Reading an antibody interface with a RelE/ParE family toxin

The starting design is an antibody Fv, a heavy chain (HC) paired with a light chain (LC), modeled against a type II toxin-antitoxin system RelE/ParE family toxin from Streptomyces. All structures here are computed, so every effect on binding is a prediction and not a measurement.

Target sequence: MTMRIAYTPAADAELRGLTPERRKEFDRDMAVLARAPYGCGSSPVRGERDRRDATVANIAFITYLVSEAVLTVTVVKAVRLP

Starting design: VH: QVQLQESGPGLVAPSQSLSITCTVSGFSLTSYIVNWVRQPPGKGLEWLGMIKSDGDTGYNSALKSRLSISKDNSKSQVFLKMNSLHTDDTARYYCARRTTKGLPYWGQGTTLTVSS VL: DIVLTQSPASLSASVGETVTITCRASGNIDGYLAWYQQKQGKSPQLLVYSAEFLADGVPSRFSGSGSGTQYSLKINSLQPEDFGSYYCQHDDDDTSTFGGGTKLEIK

Predicted complex (target, then binder):
Amino acid sequence: MTMRIAYTPAADAELRGLTPERRKEFDRDMAVLARAPYGCGSSPVRGERDRRDATVANIAFITYLVSEAVLTVTVVKAVRLP
Amino acid sequence: QVQLQESGPGLVAPSQSLSITCTVSGFSLTSYIVNWVRQPPGKGLEWLGMIKSDGDTGYNSALKSRLSISKDNSKSQVFLKMNSLHTDDTARYYCARRTTKGLPYWGQGTTLTVSS
Amino acid sequence: DIVLTQSPASLSASVGETVTITCRASGNIDGYLAWYQQKQGKSPQLLVYSAEFLADGVPSRFSGSGSGTQYSLKINSLQPEDFGSYYCQHDDDDTSTFGGGTKLEIK
């Protein structure tokens, strides 16, 4: 089951700094993450199953929330990587 | 460029302790999960443990009582410590960086020989 | 803990042949499985992630497939550079595991 991907304004602002090529790769790997949001090399933050960290394709480190109730992955923090 | 480099003692006697350092460059340890993997001569890969971006750890359950992984974010170093060494701990030890694409970056590894 | 069982443990094949290596998980891993190639004396190199996606720079003659507990790596039209060892790997939240490996030798 593939979840929708949402970005908070803060995460969105950070990700706007990506070049178009890097944003395309980031979006591709986020689509993979949205299919299996508890896998894909992510890890729970402080034991919270639905609050997770992942390093997406060497492009950005993200913190995201999983809501099965509304089938949505929400990226709440992003840090662009060199 | 992303680099990981392992360094360790090379040769250690049984019952002693191992300390291996993974020095990283080109990325921040606050943004990645680092794994430790070993490979005995002529054998397969064995996962040892990992340290998460926030410093939390996970360990191979069979080795957990002997392993400790820590890091110093400011020095860009990850540390592997293993106590009570046996000759079976002879292996090449690797650190590797985890992403949504698995482990795309590995160090060259450092050899540990446990021999009396 | 998930256990990964690779088969075969070793395989001999000629250049130009097609081979398939399998990895069986002891429980459902939801497609989160990676494949690595390791040449003698070198570090492992990522080939496939999330069961089916090729890592950057990996030739299209490699393909991964599977779901649930059963996964495969297929290598079409073997080239001389494809001989070496292959490992499957699964990551969980706090743990990881590798399969026992498959050594692919030239016949």

Numbering runs sequentially along each chain and follows no antibody scheme. In the third HC loop, Thr100 lies against target Cys40 and Val56, while Lys101 forms salt bridges with Glu25 and Asp29 on a target helix. The other HC loops meet target Ser43, Thr55, Phe61 and Leu81. The LC touches target Val32, Arg35, Cys40, Pro44 and Arg52. Each variant is built on, and compared with, the best design so far, called the working design.

What happens when HC Lys101 is mutated to Val? Result: predicted binding is much weaker, and no reliable pose emerges. Lysine reaches target Glu25 and Asp29 with a positive charge, despite nearby Arg28. Valine is short and neutral, so losing that pairing is the likely cause.

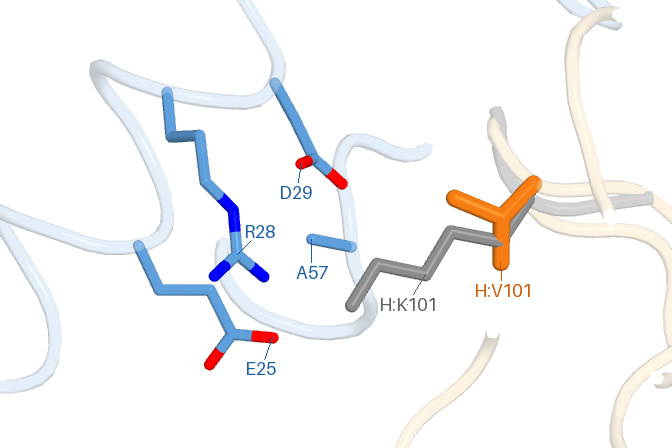
HC Lys101 to Val, overlaid on the working pose, with the old side chain gray, the new one orange and target Glu25, Arg28, Asp29 and Ala57 blue. Here and below, any dashes link polar atoms that lie close in one sampled model; the text counts only contacts that most of the models share.

What about HC Thr100 to Ala together with HC Lys101 to Ala? Result: the pair is predicted to be severely damaging, leaving the pose uncertain. Besides the lysine's charge, it removes the threonine side chain that rests on target Cys40 and Val56. Their separate costs cannot be read from this variant.

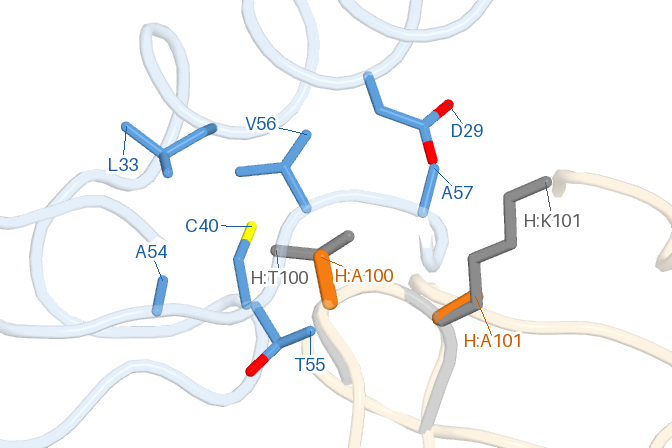
HC Thr100 to Ala and Lys101 to Ala, overlaid on the working pose near target Asp29, Cys40, Val56 and Ala57.

How do HC Ile33 to Gln and LC Phe53 to Tyr fare together? Result: they are expected to help, and both enter the working design. In the first HC loop, isoleucine only grazes target Gly41 and Ser43, whereas glutamine hydrogen bonds to Ser43. In the second LC loop, tyrosine keeps phenylalanine's contact with target Val32 and turns packing on Arg35 into a hydrogen bond. Both offer polar groups to polar partners, but neither can claim the gain alone.

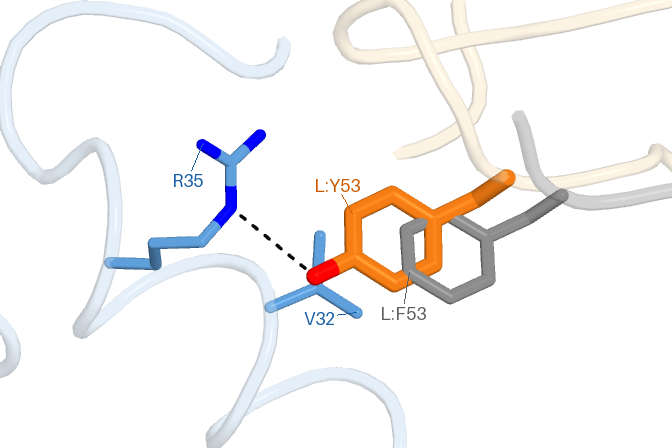
LC Phe53 to Tyr beside target Val32 and Arg35.

What follows from HC Leu103 to Lys, further along the third loop? Result: predicted binding is far weaker, with no dependable pose. Leucine makes no lasting target contact, so the contacts do not explain this. It may support the loop or the pairing of the chains in a way a charged residue cannot.

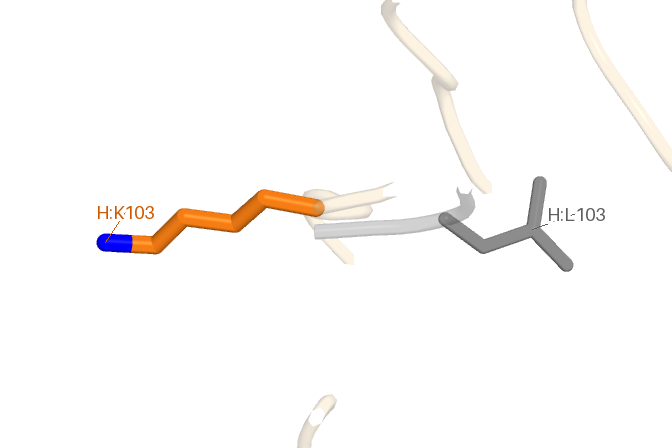
HC Leu103 to Lys, overlaid on the working pose, with no target residue near enough to show.

What if HC Tyr32 becomes Gln and LC Asp94 becomes Trp? Result: the combination is expected to hurt. The tyrosine ring lies against target Thr55 and Leu81, which glutamine merely brushes. In the third LC loop, tryptophan is as marginal to target Pro44 as aspartate is. Lost ring packing is a plausible cause, though the mutations are not separated.

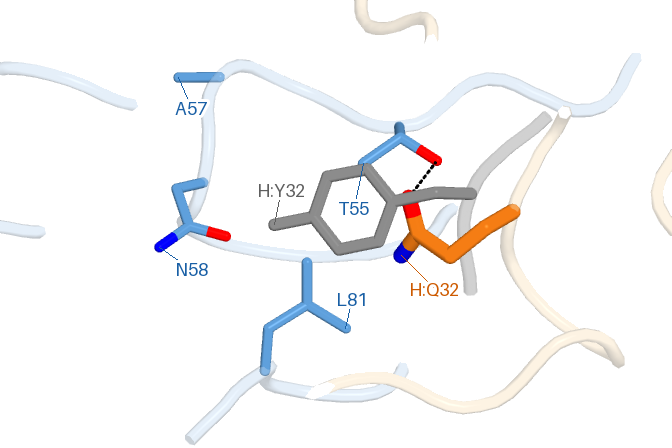
HC Tyr32 to Gln near target Thr55, Ala57, Asn58 and Leu81.

How does HC Thr100 to Ala do alongside LC Tyr32 to Val? Result: this is predicted to be highly damaging, and the model finds no trustworthy pose. The LC tyrosine covers target Ala36, Tyr38 and Gly39, while the threonine sits by Cys40. Both replacements are smaller and may leave gaps along this target loop.

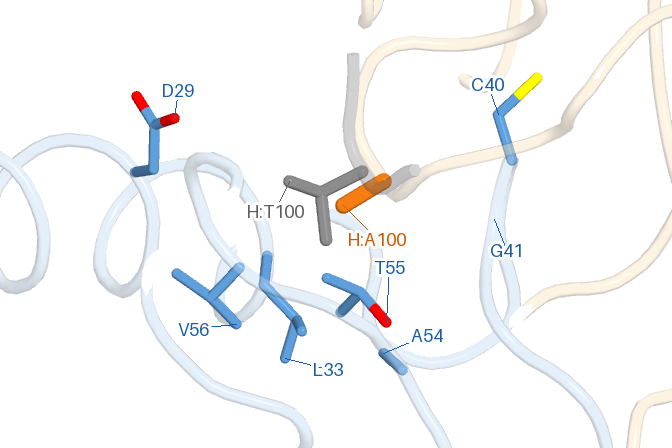
HC Thr100 to Ala near target Cys40, Thr55 and Val56.

What does HC Lys101 to Asn do? Result: predicted binding is much weaker, without a settled pose. Asparagine can hydrogen bond, but it lacks the length and charge with which lysine meets target Glu25 and Asp29. Polarity alone appears insufficient.

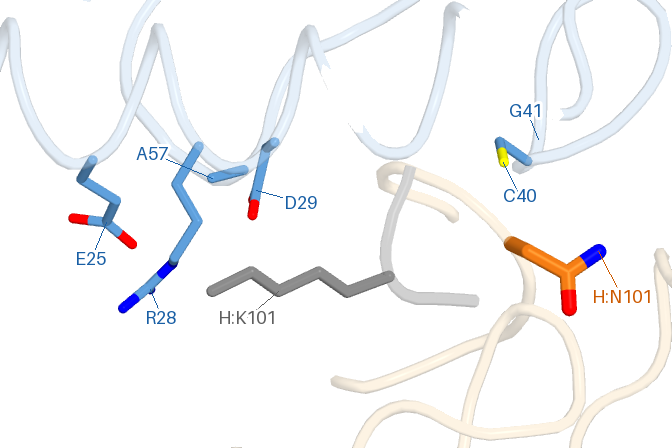
HC Lys101 to Asn, overlaid on the working pose near target Glu25, Arg28 and Asp29.

What comes of HC Ser31 to Leu with LC Tyr49 to Lys? Result: the pair is predicted to be tolerated, with no clear gain, and is not kept. Leucine retains serine's backbone hydrogen bond to target Thr55 and its contact with Leu81, and adds Phe61. The framework lysine forms a salt bridge with target Asp29, which tyrosine hardly reaches. Extra contacts do not guarantee a better prediction.

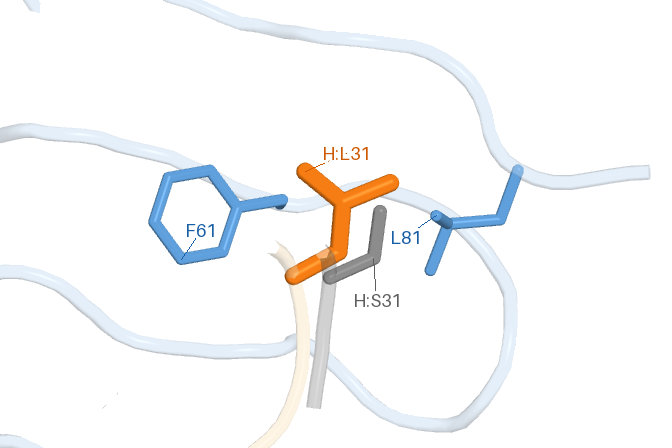
HC Ser31 to Leu beside target Phe61 and Leu81.

And HC Thr100 to Ala by itself? Result: it is expected to hurt greatly, and no reliable pose remains. Threonine packs against target Cys40 and Val56, pairs backbone to backbone with Thr55, and hydrogen bonds to the Ala57 backbone. Alanine lacks its hydroxyl and branching methyl, which probably seat the loop. This mutation could by itself account for the losses in the earlier pairs containing it.

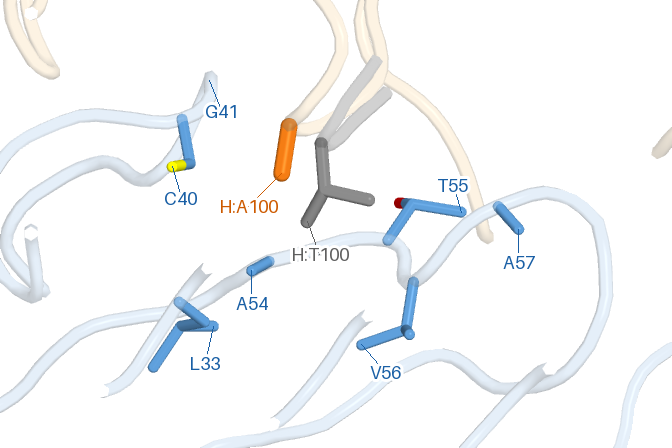
HC Thr100 to Ala, overlaid on the working pose among target Cys40, Thr55, Val56 and Ala57.

What is the effect of HC Lys52 to Asn, in the second loop? Result: predicted binding is much stronger, and the mutation is carried forward. Lysine simply leans on target Ser43, while asparagine hydrogen bonds to it. Nearby, HC Gln33 and Asp56 gain hydrogen bonds to the backbones of target Gly41 and Arg46, and HC Met50 meets Ser43. A short neutral amide seems to let this region fit more closely. The gain comes even though HC Lys101 loses its bridge to target Asp29 and LC Tyr53 its bond to Arg35.

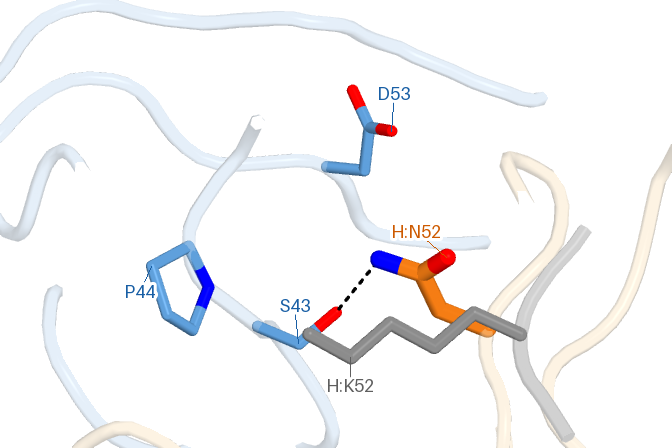
HC Lys52 to Asn near target Ser43, Pro44 and Asp53.

How does HC Lys101 to Val fare in this new setting? Result: it is predicted to be severely damaging, with the pose unresolved. Here lysine bridges to target Glu25 and lies against Ala57, which suggests that its charge matters even without the Asp29 pairing.

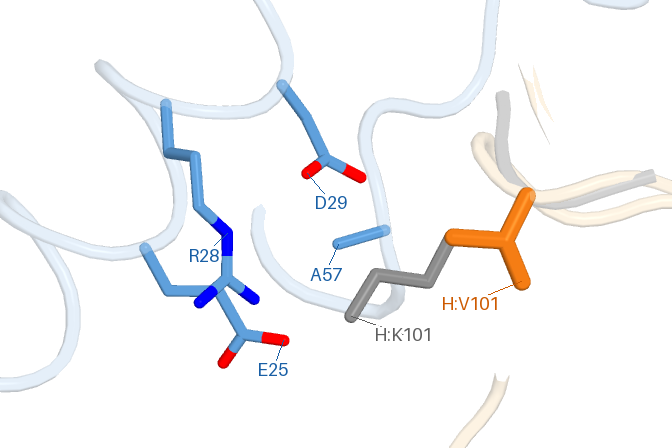
HC Lys101 to Val, overlaid on the working pose beside target Glu25, Asp29 and Ala57.

What about HC Arg97 to Ser, at the base of the third loop? Result: predicted binding is about the same, and the working design stands. Arginine hydrogen bonds to target Asn58, while serine holds no steady contact. Other contacts shift, with LC Tyr49 gaining a bond to target Asp29, so the Asn58 link looks dispensable.

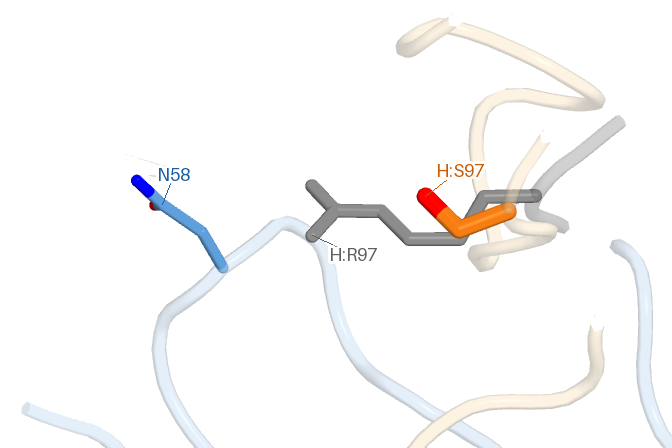
HC Arg97 to Ser beside target Asn58.

What happens when HC Lys101 to Val is joined by LC Asp30 to Glu? Result: the pair is expected to hurt badly, and gives no dependable pose. In the first LC loop, aspartate only skims target Met1, Arg35 and Ala36. Since the valine alone does similar harm, little can be learned about the longer glutamate.

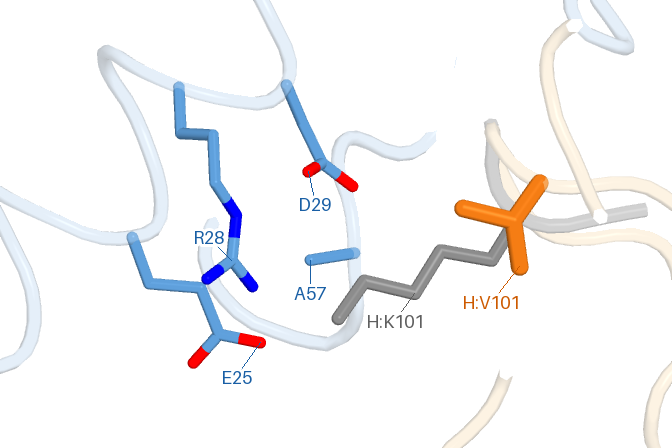
HC Lys101 to Val, overlaid on the working pose near target Glu25, Arg28, Asp29 and Ala57.

How does LC Asp92 to Asn fare? Result: it is predicted to be tolerated but brings no advantage, so it is not adopted. Aspartate sits at the fringe of target Tyr38 and Arg49, and asparagine only grazes Tyr38. The charge apparently contributes little at that distance.

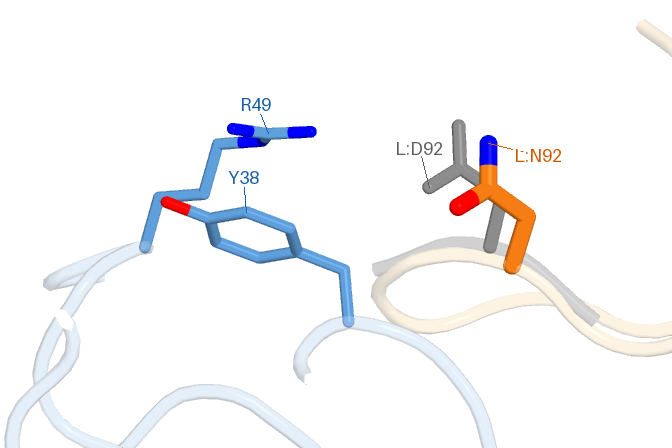
LC Asp92 to Asn near target Tyr38 and Arg49.

What does HC Asp56 to Tyr bring to the second loop? Result: it is predicted to be advantageous and joins the working design. Aspartate's hydrogen bond to the target Arg46 backbone gives way to a ring lying on Ser43 and Pro44. Aromatic rings pack well on proline, which may outweigh the lost bond. HC Lys101 also regains its bridge to target Asp29.

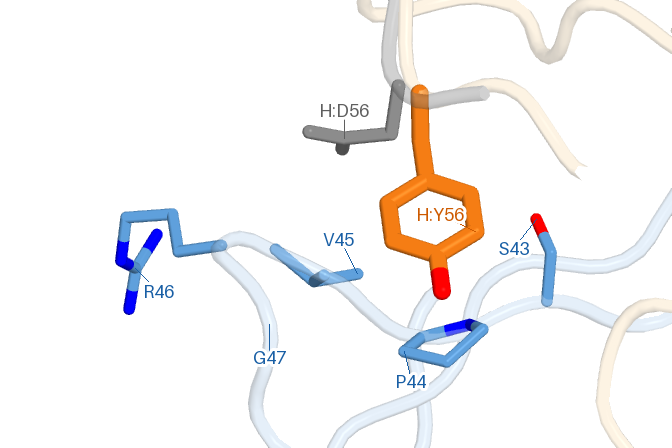
HC Asp56 to Tyr along target Ser43, Pro44, Val45, Arg46 and Gly47.

What if HC Lys101 to Val and HC Leu103 to Lys are combined? Result: predicted binding is far weaker, although a pose does form. Valine rests on target Asp29 and Val32 with no salt bridges, and HC Thr100 loses hydrogen bonds to Asp29 and the Ala57 backbone. Like leucine, the new lysine makes no lasting target contact, so the relocated charge does not replace the original.

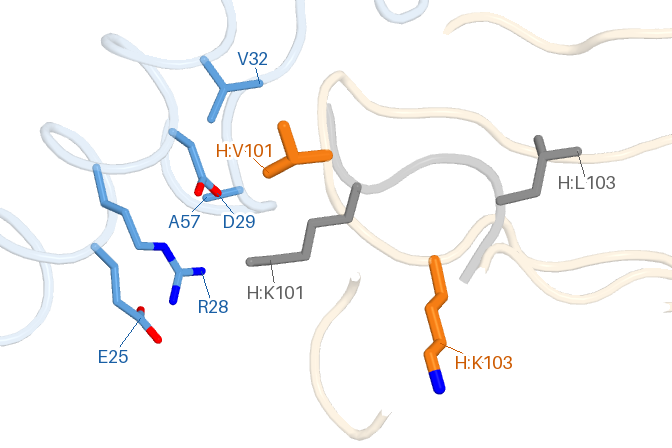
HC Lys101 to Val and Leu103 to Lys near target Glu25, Arg28, Asp29, Val32 and Ala57.

What is the effect of HC Ser31 to Arg? Result: predicted binding is essentially unchanged, and serine stays. The backbone bond to target Thr55 persists. Arginine adds packing on target Phe61, Val79 and Leu81 but brings its charge close to Lys77, and these effects may cancel.

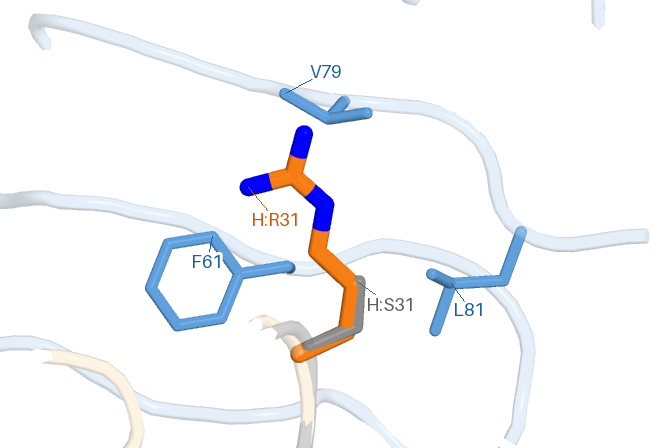
HC Ser31 to Arg beside target Phe61, Val79 and Leu81.

The best design overall carries HC Ile33 to Gln, HC Lys52 to Asn, HC Asp56 to Tyr and LC Phe53 to Tyr. Its modeled interface is confident, and its predicted binding is much stronger than at the start.

Final design: VH: QVQLQESGPGLVAPSQSLSITCTVSGFSLTSYQVNWVRQPPGKGLEWLGMINSDGYTGYNSALKSRLSISKDNSKSQVFLKMNSLHTDDTARYYCARRTTKGLPYWGQGTTLTVSS VL: DIVLTQSPASLSASVGETVTITCRASGNIDGYLAWYQQKQGKSPQLLVYSAEYLADGVPSRFSGSGSGTQYSLKINSLQPEDFGSYYCQHDDDDTSTFGGGTKLEIK

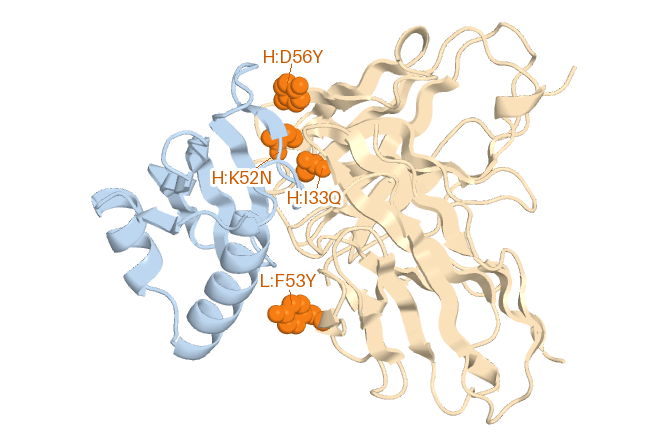
The whole final complex, with the target pale blue, the binder pale orange and side chains that differ from the start as orange spheres.

The predictions favor an interface anchored by the third HC loop: threonine at HC 100, fitted against target Cys40 and Thr55 to Ala57, and a long, positive lysine at HC 101, facing Glu25 and Asp29. Around target Ser43 and Pro44, they favor a short neutral amide at HC 52 and an aromatic ring at HC 56. Glutamine at HC 33 and tyrosine at LC 53 are supported only as a pair, and the case for keeping tyrosine at HC 32 also rests on a double mutation.

HC 31, HC 97 and LC 92 accept the replacements tried without predicted benefit. The changes to avoid are shrinking HC Thr100, replacing HC Lys101 with a short neutral residue, and putting lysine at HC 103, where leucine appears to matter without steadily touching the target.